An arginine, long and positively charged, sits on a strand of the target among small and hydrophobic residues. That target is a bacterial acyltransferase, possibly just one domain of it, and the binder is an antibody Fv. Every structure and binding outcome here is computed from a modelled interface rather than measured.

The target sequence: MITPSELISFPGGRLEIGNSVYINRGTTISAFKSVTIGNNCQIGTHCIITDNDLHSAEDHLARPESRPVVIEDDTWLGTRVIVLKGVTIGRGSSIGAGSVVTRSIPRHSIAAGVPARVIRRLETR

The starting Fv: VH: QVQLVQSGPEVKKPGTSMKISCKASGFTFSDYGIQWVRQARGQRLEWIGWILVRINLKNYAQKFQERVTITRDMSTSTAYMELSSLRSEDTAVYYCAAISTDDDIKEYWGQGTLVTVSS VL: DIQMTQSPSSLSASVGDRVTITCRASQSGISNYNWYQQKPGRAPKLLIYAISNLQSGVPSRFSGSGSGTDFTLTISSLQPEDFATYYCQQQYGFNSTFGQGTKLEIK

Predicted structure:
Amino acid sequence: MITPSELISFPGGRLEIGNSVYINRGTTISAFKSVTIGNNCQIGTHCIITDNDLHSAEDHLARPESRPVVIEDDTWLGTRVIVLKGVTIGRGSSIGAGSVVTRSIPRHSIAAGVPARVIRRLETR
Amino acid sequence: QVQLVQSGPEVKKPGTSMKISCKASGFTFSDYGIQWVRQARGQRLEWIGWILVRINLKNYAQKFQERVTITRDMSTSTAYMELSSLRSEDTAVYYCAAISTDDDIKEYWGQGTLVTVSS
Amino acid sequence: DIQMTQSPSSLSASVGDRVTITCRASQSGISNYNWYQQKPGRAPKLLIYAISNLQSGVPSRFSGSGSGTDFTLTISSLQPEDFATYYCQQQYGFNSTFGQGTKLEIK
């Protein structure tokens, strides 16, 4: 179920969303190349998920870099989580509210902070 | 050599503004976030805000939201923090700190800048 | 804003003692916690990041633990250079909040 959100796929970009995904209100997903959200993910309010540097810091009209973003199955993002280009959030992981995810998160992990750090690994069977 | 060098001490009158620079050297500026923290004499550390340098993403503590502006200049590898409408309780040492966004955990602190607000 | 309450606010201890400092957050939820050491006139120094990870160059007598809203810094055998003020820091909801500090003094 997707509540009012901004889902933006640019020409040549791919946005894929799996089954049983809940995207809460105010979330922005921006795909210049590829953003993939797996099955059974819950995305909090006002998240930003982007595969590119939307706000280039350079004075030139340089093309922003983009790298695919993957949010694997069974992932939970708290409110106001930001996921940056090139990040894979591994299966079964949870990201604390207000975190800025600059690097990929292993599967079955809990991460939080600015920048996000893994604070606990979950047991798997 | 990795360094964060802050601008020198300031003495300011109430109602004015101050702006502190934090110049980075010895590391790739765009790979870091810069946080700003202050400490009044005998008081706890107080977080002001931060900037993620690469994408110019900022956030401020609610207490400072109306008065603080954090910026950066990529060409000089310098972050700035400006605080307006100064009051005597803004007298403190102000620190910048660089926090890596890579897998390596690196954190560097500036030397601190004393700002004194008095009439 | 989120409040961090440290206890104790000050502590006297002898070299060799085991010291425990506790930090309690006002809100629950998934959050990051760091520990800092600060000596007078100096910038803070990161000791523990992501709750329990020891920063490079920090002696192994320092350790961090905790879950939920209660987090602990432990110094297993106090050394003379450990007399300082210690701060916990919580990162939650785009904000960061420091505890009021614990001043560790020589007995």

Numbering runs sequentially along each chain, and the binder's residues are marked heavy or light. The arginine is target R117, which CDR-H3 contacts at the start. CDR-H2 lies against target D53, I82 and L84, CDR-L1 and CDR-L2 cover target I110, A112 and I119, and CDR-L3 reaches target A97 and V114.

We begin with heavy I55V in CDR-H2, where isoleucine packs on target D53 and L84. Versus the starting design, it is predicted to bind equally well. Valine keeps D53 but loses L84, while salt bridges appear from heavy R54 to target D53 and heavy R72 to target E58. The changes may cancel, and isoleucine stays.

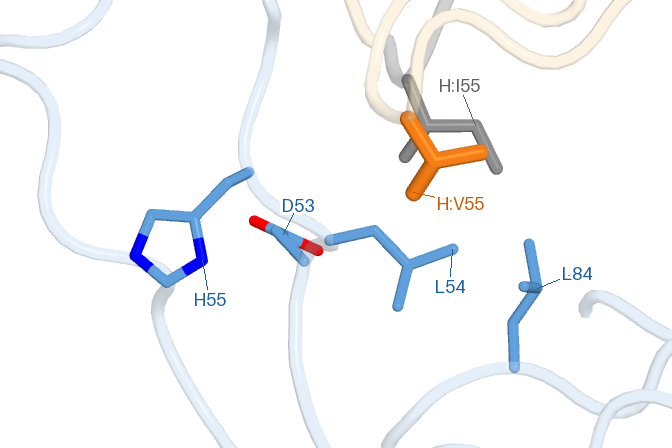
Heavy I55V near target D53 and L84, with the old side chain gray, the new one orange and target residues blue. In every panel, a dashed line is a polar contact in that particular model; only those that persist from model to model count as bonds in the text.

Light S31D changes a CDR-L1 serine that only grazes target A112 and I119. With this mutation, predicted binding is severely compromised. No reliable pose emerges, so contacts cannot explain the loss, though a charge may be costly beside these nonpolar residues. Serine stays.

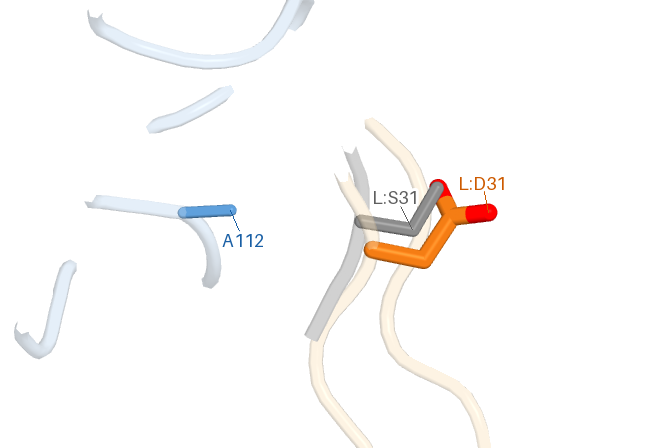
Light S31D beside target A112.

Light G93S adds a side chain in CDR-L3, where glycine makes a backbone-to-backbone hydrogen bond with target A97. The serine form is predicted to perform on a par with the starting design. The bond survives, as it needs no side chain, and the heavy R72 bridge to target E58 reappears. The mutation is not kept.

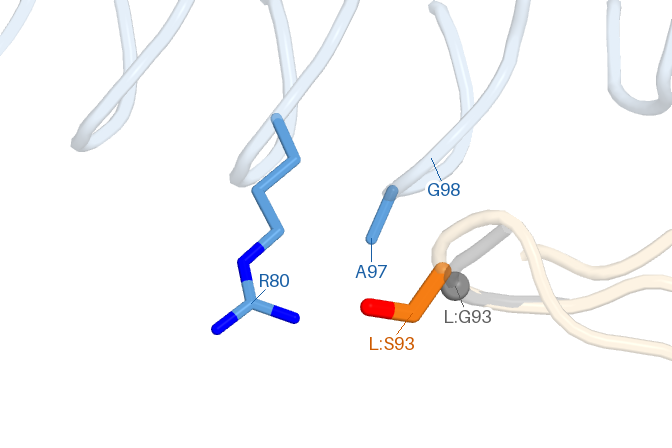
Light G93S with target R80, A97 and G98.

Heavy I105S replaces a CDR-H3 isoleucine that packs on target R117. Predicted affinity improves, making this the best design so far. Serine has no steady target contact, but heavy D104 gains a salt bridge to target R103, and heavy D102 a backbone hydrogen bond to the same arginine. Shedding bulk probably lets the acidic loop settle there. The heavy R72 bridge also forms, and light Y92 leaves target A97.

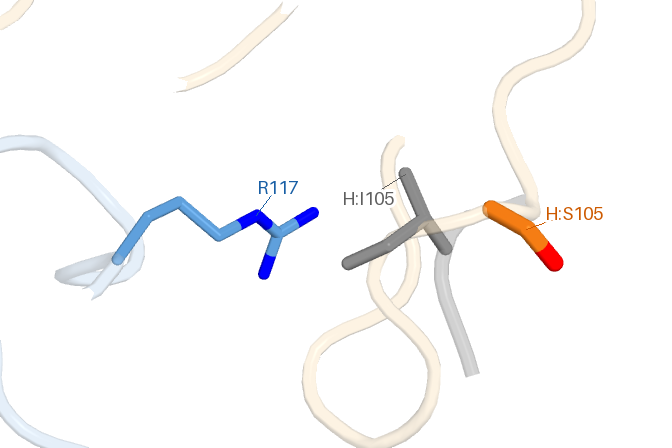
Heavy I105S near target R117.

The next step repeats heavy I55V on this new background, where isoleucine packs on target L84. The mutation is predicted to be neutral. Valine holds the same contact, suggesting that the extra carbon adds little, and the design stays as it is.

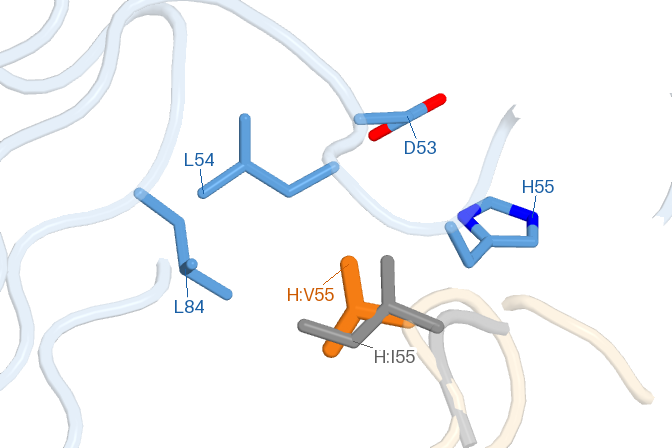
Heavy I55V with target D53, L54, H55 and L84.

Light S96F enlarges a CDR-L3 residue that has no steady contact with the target. Versus the best design so far, it is predicted to bind better, and it is carried forward. Phenylalanine packs on target V114, and light Y49 now meets target R117. Covering the valine with a hydrophobic ring probably outweighs the contacts lost elsewhere, including the heavy S100 backbone bond to R117.

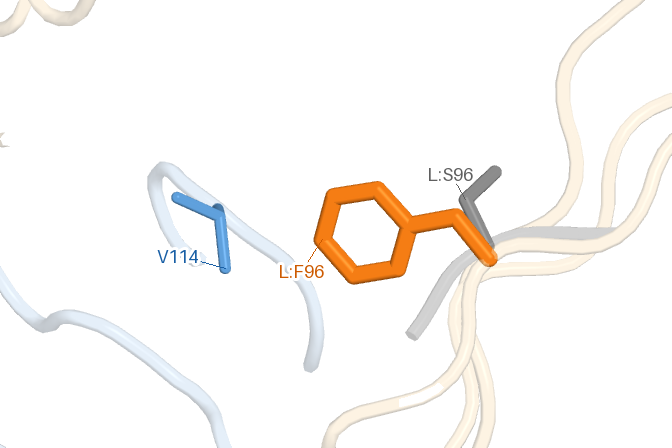
Light S96F next to target V114.

Heavy D104K reverses the charge of a CDR-H3 aspartate that now forms salt bridges with target R103 and R117. If it were made, binding would probably be badly compromised. Lysine loses the bridges and hardly reaches R117. A positive side chain is likely repelled by these arginines, and aspartate stays.

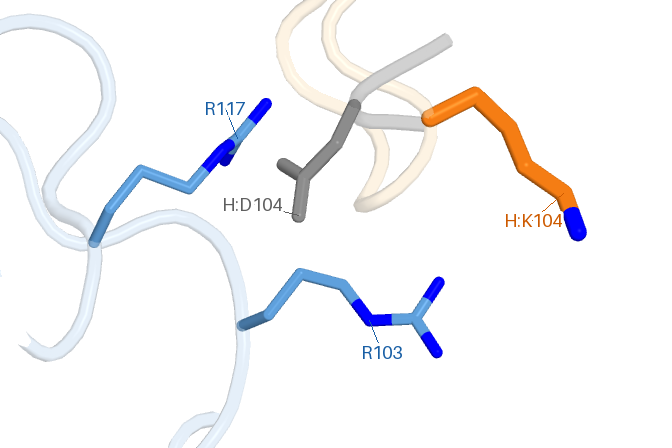
Heavy D104K with target R103 and R117.

Light N32P alters a CDR-L1 asparagine that packs on target A112. The proline form is predicted to perform far worse than the best design so far and is dropped. It still packs on A112 and adds target G113, so the contacts do not explain the result. Proline's restricted backbone may strain the loop.

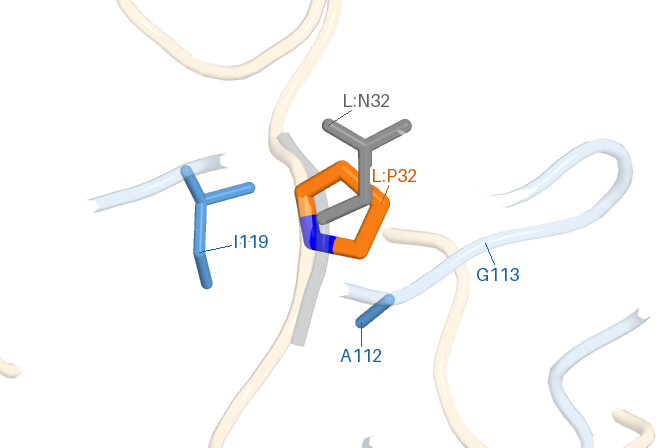
Light N32P near target A112, G113 and I119.

The following step combines heavy I55N, I99T and S100Y. Heavy I55 packs on target D53 and L54, while in CDR-H3 heavy I99 packs on target P115 and heavy S100 brushes it. Predicted affinity is about unchanged. Asparagine hydrogen-bonds to the D53 backbone and packs on target L84, but threonine and tyrosine only skim P115, and heavy D104 loses its salt bridges. New contacts around CDR-H2 may offset the losses. None of these mutations is kept.

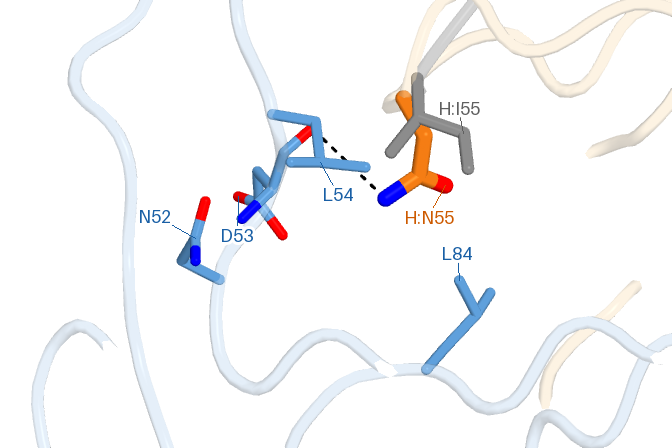
Heavy I55N with target N52, D53, L54 and L84.

Heavy D104N swaps the aspartate bridging target R103 and R117 for a neutral residue of similar shape. It is predicted to be detrimental and is set aside. Asparagine loses the bridges and makes only faint contact with R117. Since removing the charge hurts and reversing it hurts more, charge is probably what this position contributes.

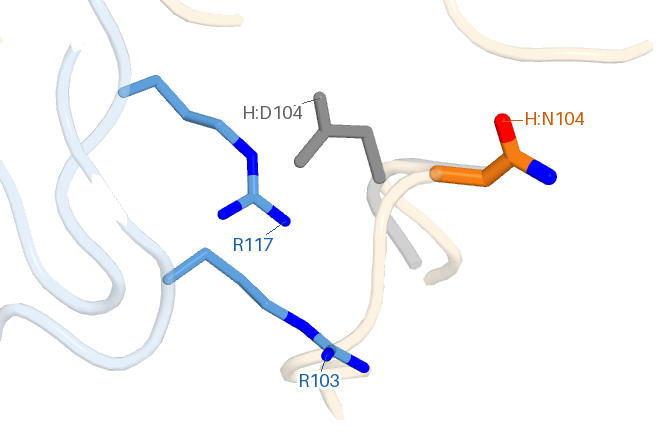
Heavy D104N with target R103 and R117.

Next come heavy G33V, light G93Y and light N95T together. Heavy G33, in CDR-H1, and light N95, in CDR-L3, have no steady target contact, while light G93 has its backbone bond to target A97. Versus the best design so far, the combination is predicted to bind better and takes its place. Valine packs on target P115. Tyrosine keeps the backbone bond and lies against target T79, R80 and A97, while threonine stays clear of the target. Added packing where glycines offered none is a plausible cause, but no single mutation can be credited.

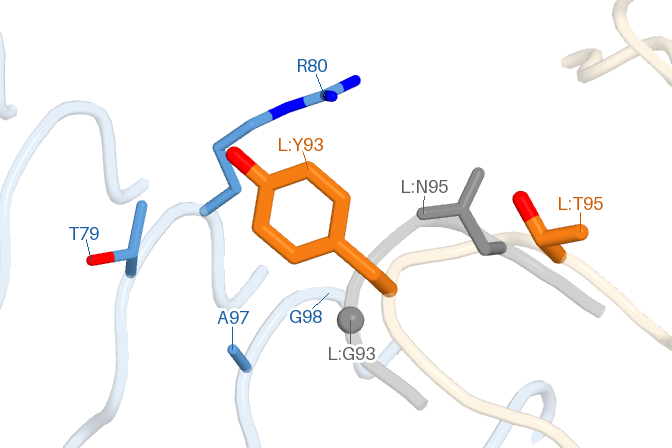
Light G93Y and N95T near target T79, R80, A97 and G98.

Another step joins heavy S100N, light Y92R and light Y93P. Heavy S100 again has a backbone bond to target R117, light Y92 grazes target A97, and light Y93 has the contacts just described. With these mutations, binding would probably be severely compromised, so they are discarded. The model finds no dependable pose, and the cause cannot be isolated. Proline is one suspect, because it lacks the backbone NH that glycine, serine and tyrosine can all offer to A97.

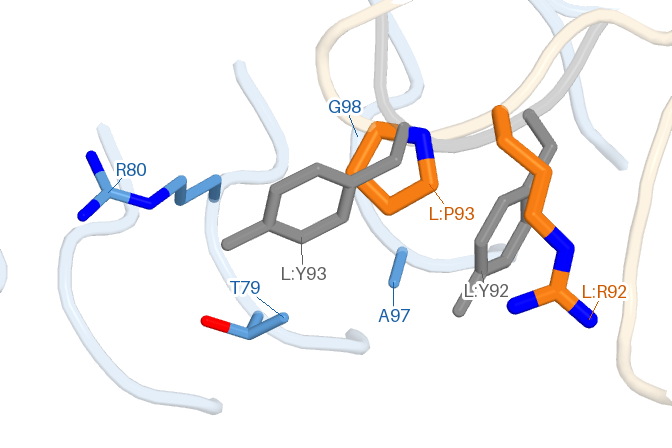
Light Y93P and Y92R near target T79, R80, A97 and G98.

Light F94M changes a CDR-L3 ring that packs on target R80, I82, G98 and V100, with a backbone bond to G98. The methionine form is predicted to perform on a par with the best design so far. It gives up R80 and V100 but keeps I82 and G98, including the bond, so a flexible hydrophobic side chain seems sufficient. Phenylalanine stays.

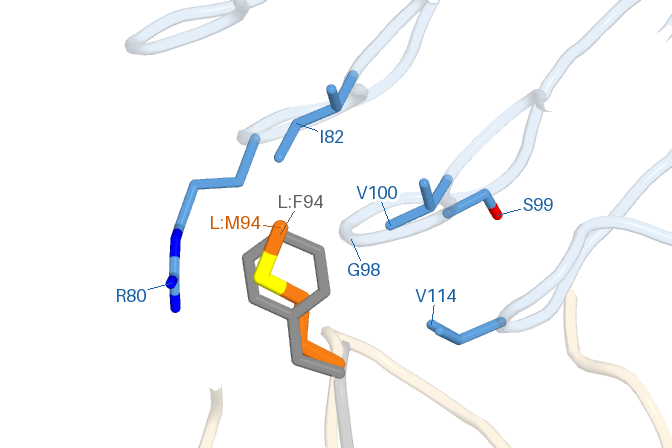
Light F94M among target R80, I82, G98 and V100.

Heavy I55N is now tried alone. The isoleucine here packs on target D53, H55 and L84, and its backbone bonds to H55. Predicted affinity is essentially unchanged. Asparagine retains only L84, while heavy W50 picks up target V100 and heavy L57 picks up target L54. As with valine, the position seems tolerant, and isoleucine remains.

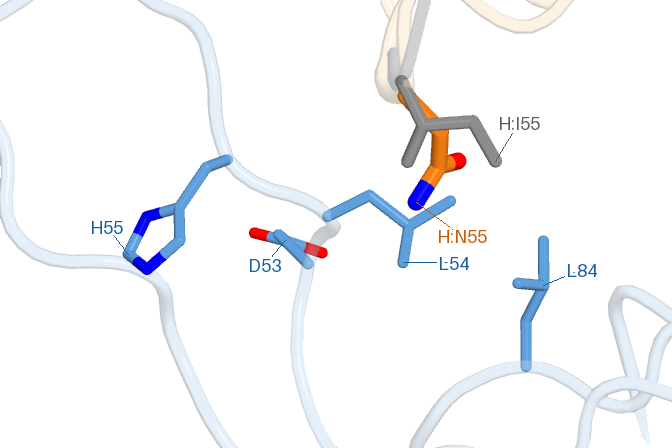
Heavy I55N with target D53, L54, H55 and L84.

Heavy R54T removes a CDR-H2 arginine that packs on target D53 but sits close to the positive target K85. The mutation is predicted to be neutral and is not adopted. Threonine scarcely touches target D53 and L84, and heavy I55 loses L84. Relief from repulsion may balance the lost packing.

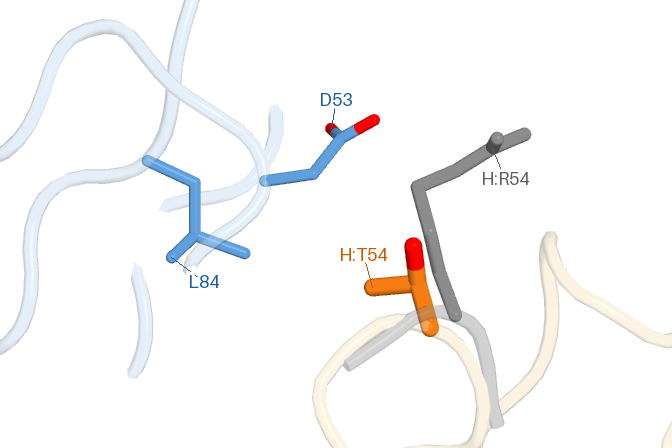
Heavy R54T near target D53 and L84.

Heavy D103Q neutralizes a CDR-H3 aspartate that only brushes target R103 and R117. Versus the best design so far, it is predicted to bind equally well. Glutamine packs on R103, and heavy D102 takes over the R103 salt bridge from heavy D104. The loop can apparently spare this peripheral charge, though the mutation is not kept.

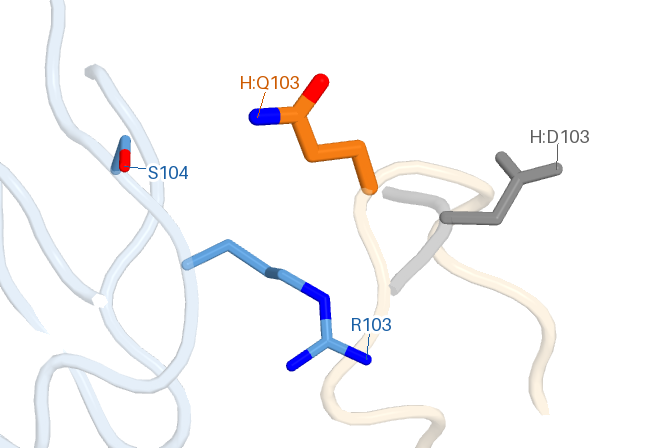
Heavy D103Q beside target R103 and S104.

Light A50R, I51V and Q91R are then made together. In CDR-L2, light A50 skims target R117, V118 and I119, and light I51 packs on I119. In CDR-L3, light Q91 packs on target G113 and hydrogen-bonds to the target V114 backbone. Predicted binding is heavily compromised, and the set is rejected. The pose shifts: light R50 presses against the like-charged R117, light V51 loses I119, and light R91 loses the hydrogen bond. Heavy-chain packing on target V114 and P115 is also disrupted. Repulsion and lost fit may both contribute.

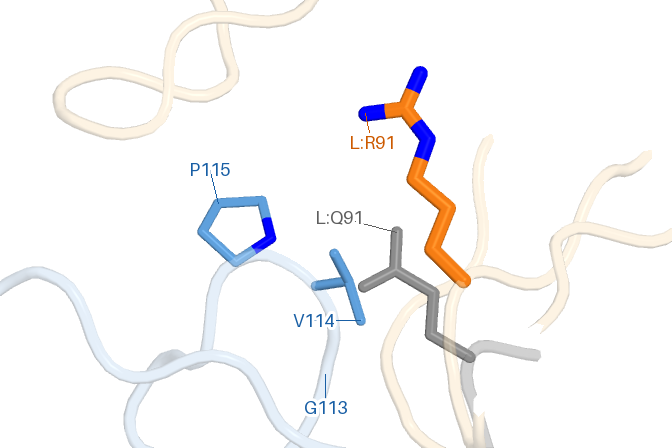
Light Q91R near target G113, V114 and P115.

The best design overall carries heavy G33V and I105S with light G93Y, N95T and S96F. It is predicted to bind far better than the start, with a confidently modelled interface.

Its sequence: VH: QVQLVQSGPEVKKPGTSMKISCKASGFTFSDYVIQWVRQARGQRLEWIGWILVRINLKNYAQKFQERVTITRDMSTSTAYMELSSLRSEDTAVYYCAAISTDDDSKEYWGQGTLVTVSS VL: DIQMTQSPSSLSASVGDRVTITCRASQSGISNYNWYQQKPGRAPKLLIYAISNLQSGVPSRFSGSGSGTDFTLTISSLQPEDFATYYCQQQYYFTFTFGQGTKLEIK

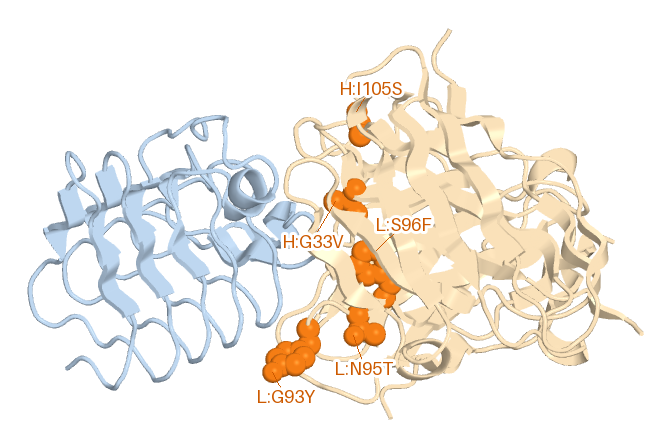
The final complex, with the target pale blue, the binder pale orange and side chains that differ from the start as orange spheres.

Against this target, the predictions favor an acidic CDR-H3, with aspartate at heavy 104 facing target R103 and R117, and serine over isoleucine at heavy 105. They also favor hydrophobic cover on target V114 from phenylalanine at light 96, alongside heavy W50. Valine at heavy 33 on target P115 and tyrosine at light 93 on target T79 and R80 are supported only as part of a group. CDR-L3 should keep its hydrogen bonds to the target backbone at A97, G98 and V114, with a hydrophobic residue at light 94 against target I82. Heavy 54, 55 and 103 tolerate the substitutions tried.

The predictions argue against a neutral or positive residue at heavy 104, aspartate at light 31 and proline at light 32. Less certainly, because these were tried only in combination, they disfavor proline at light 93 and arginine at light 91 or at light 50, beside the target's own R117.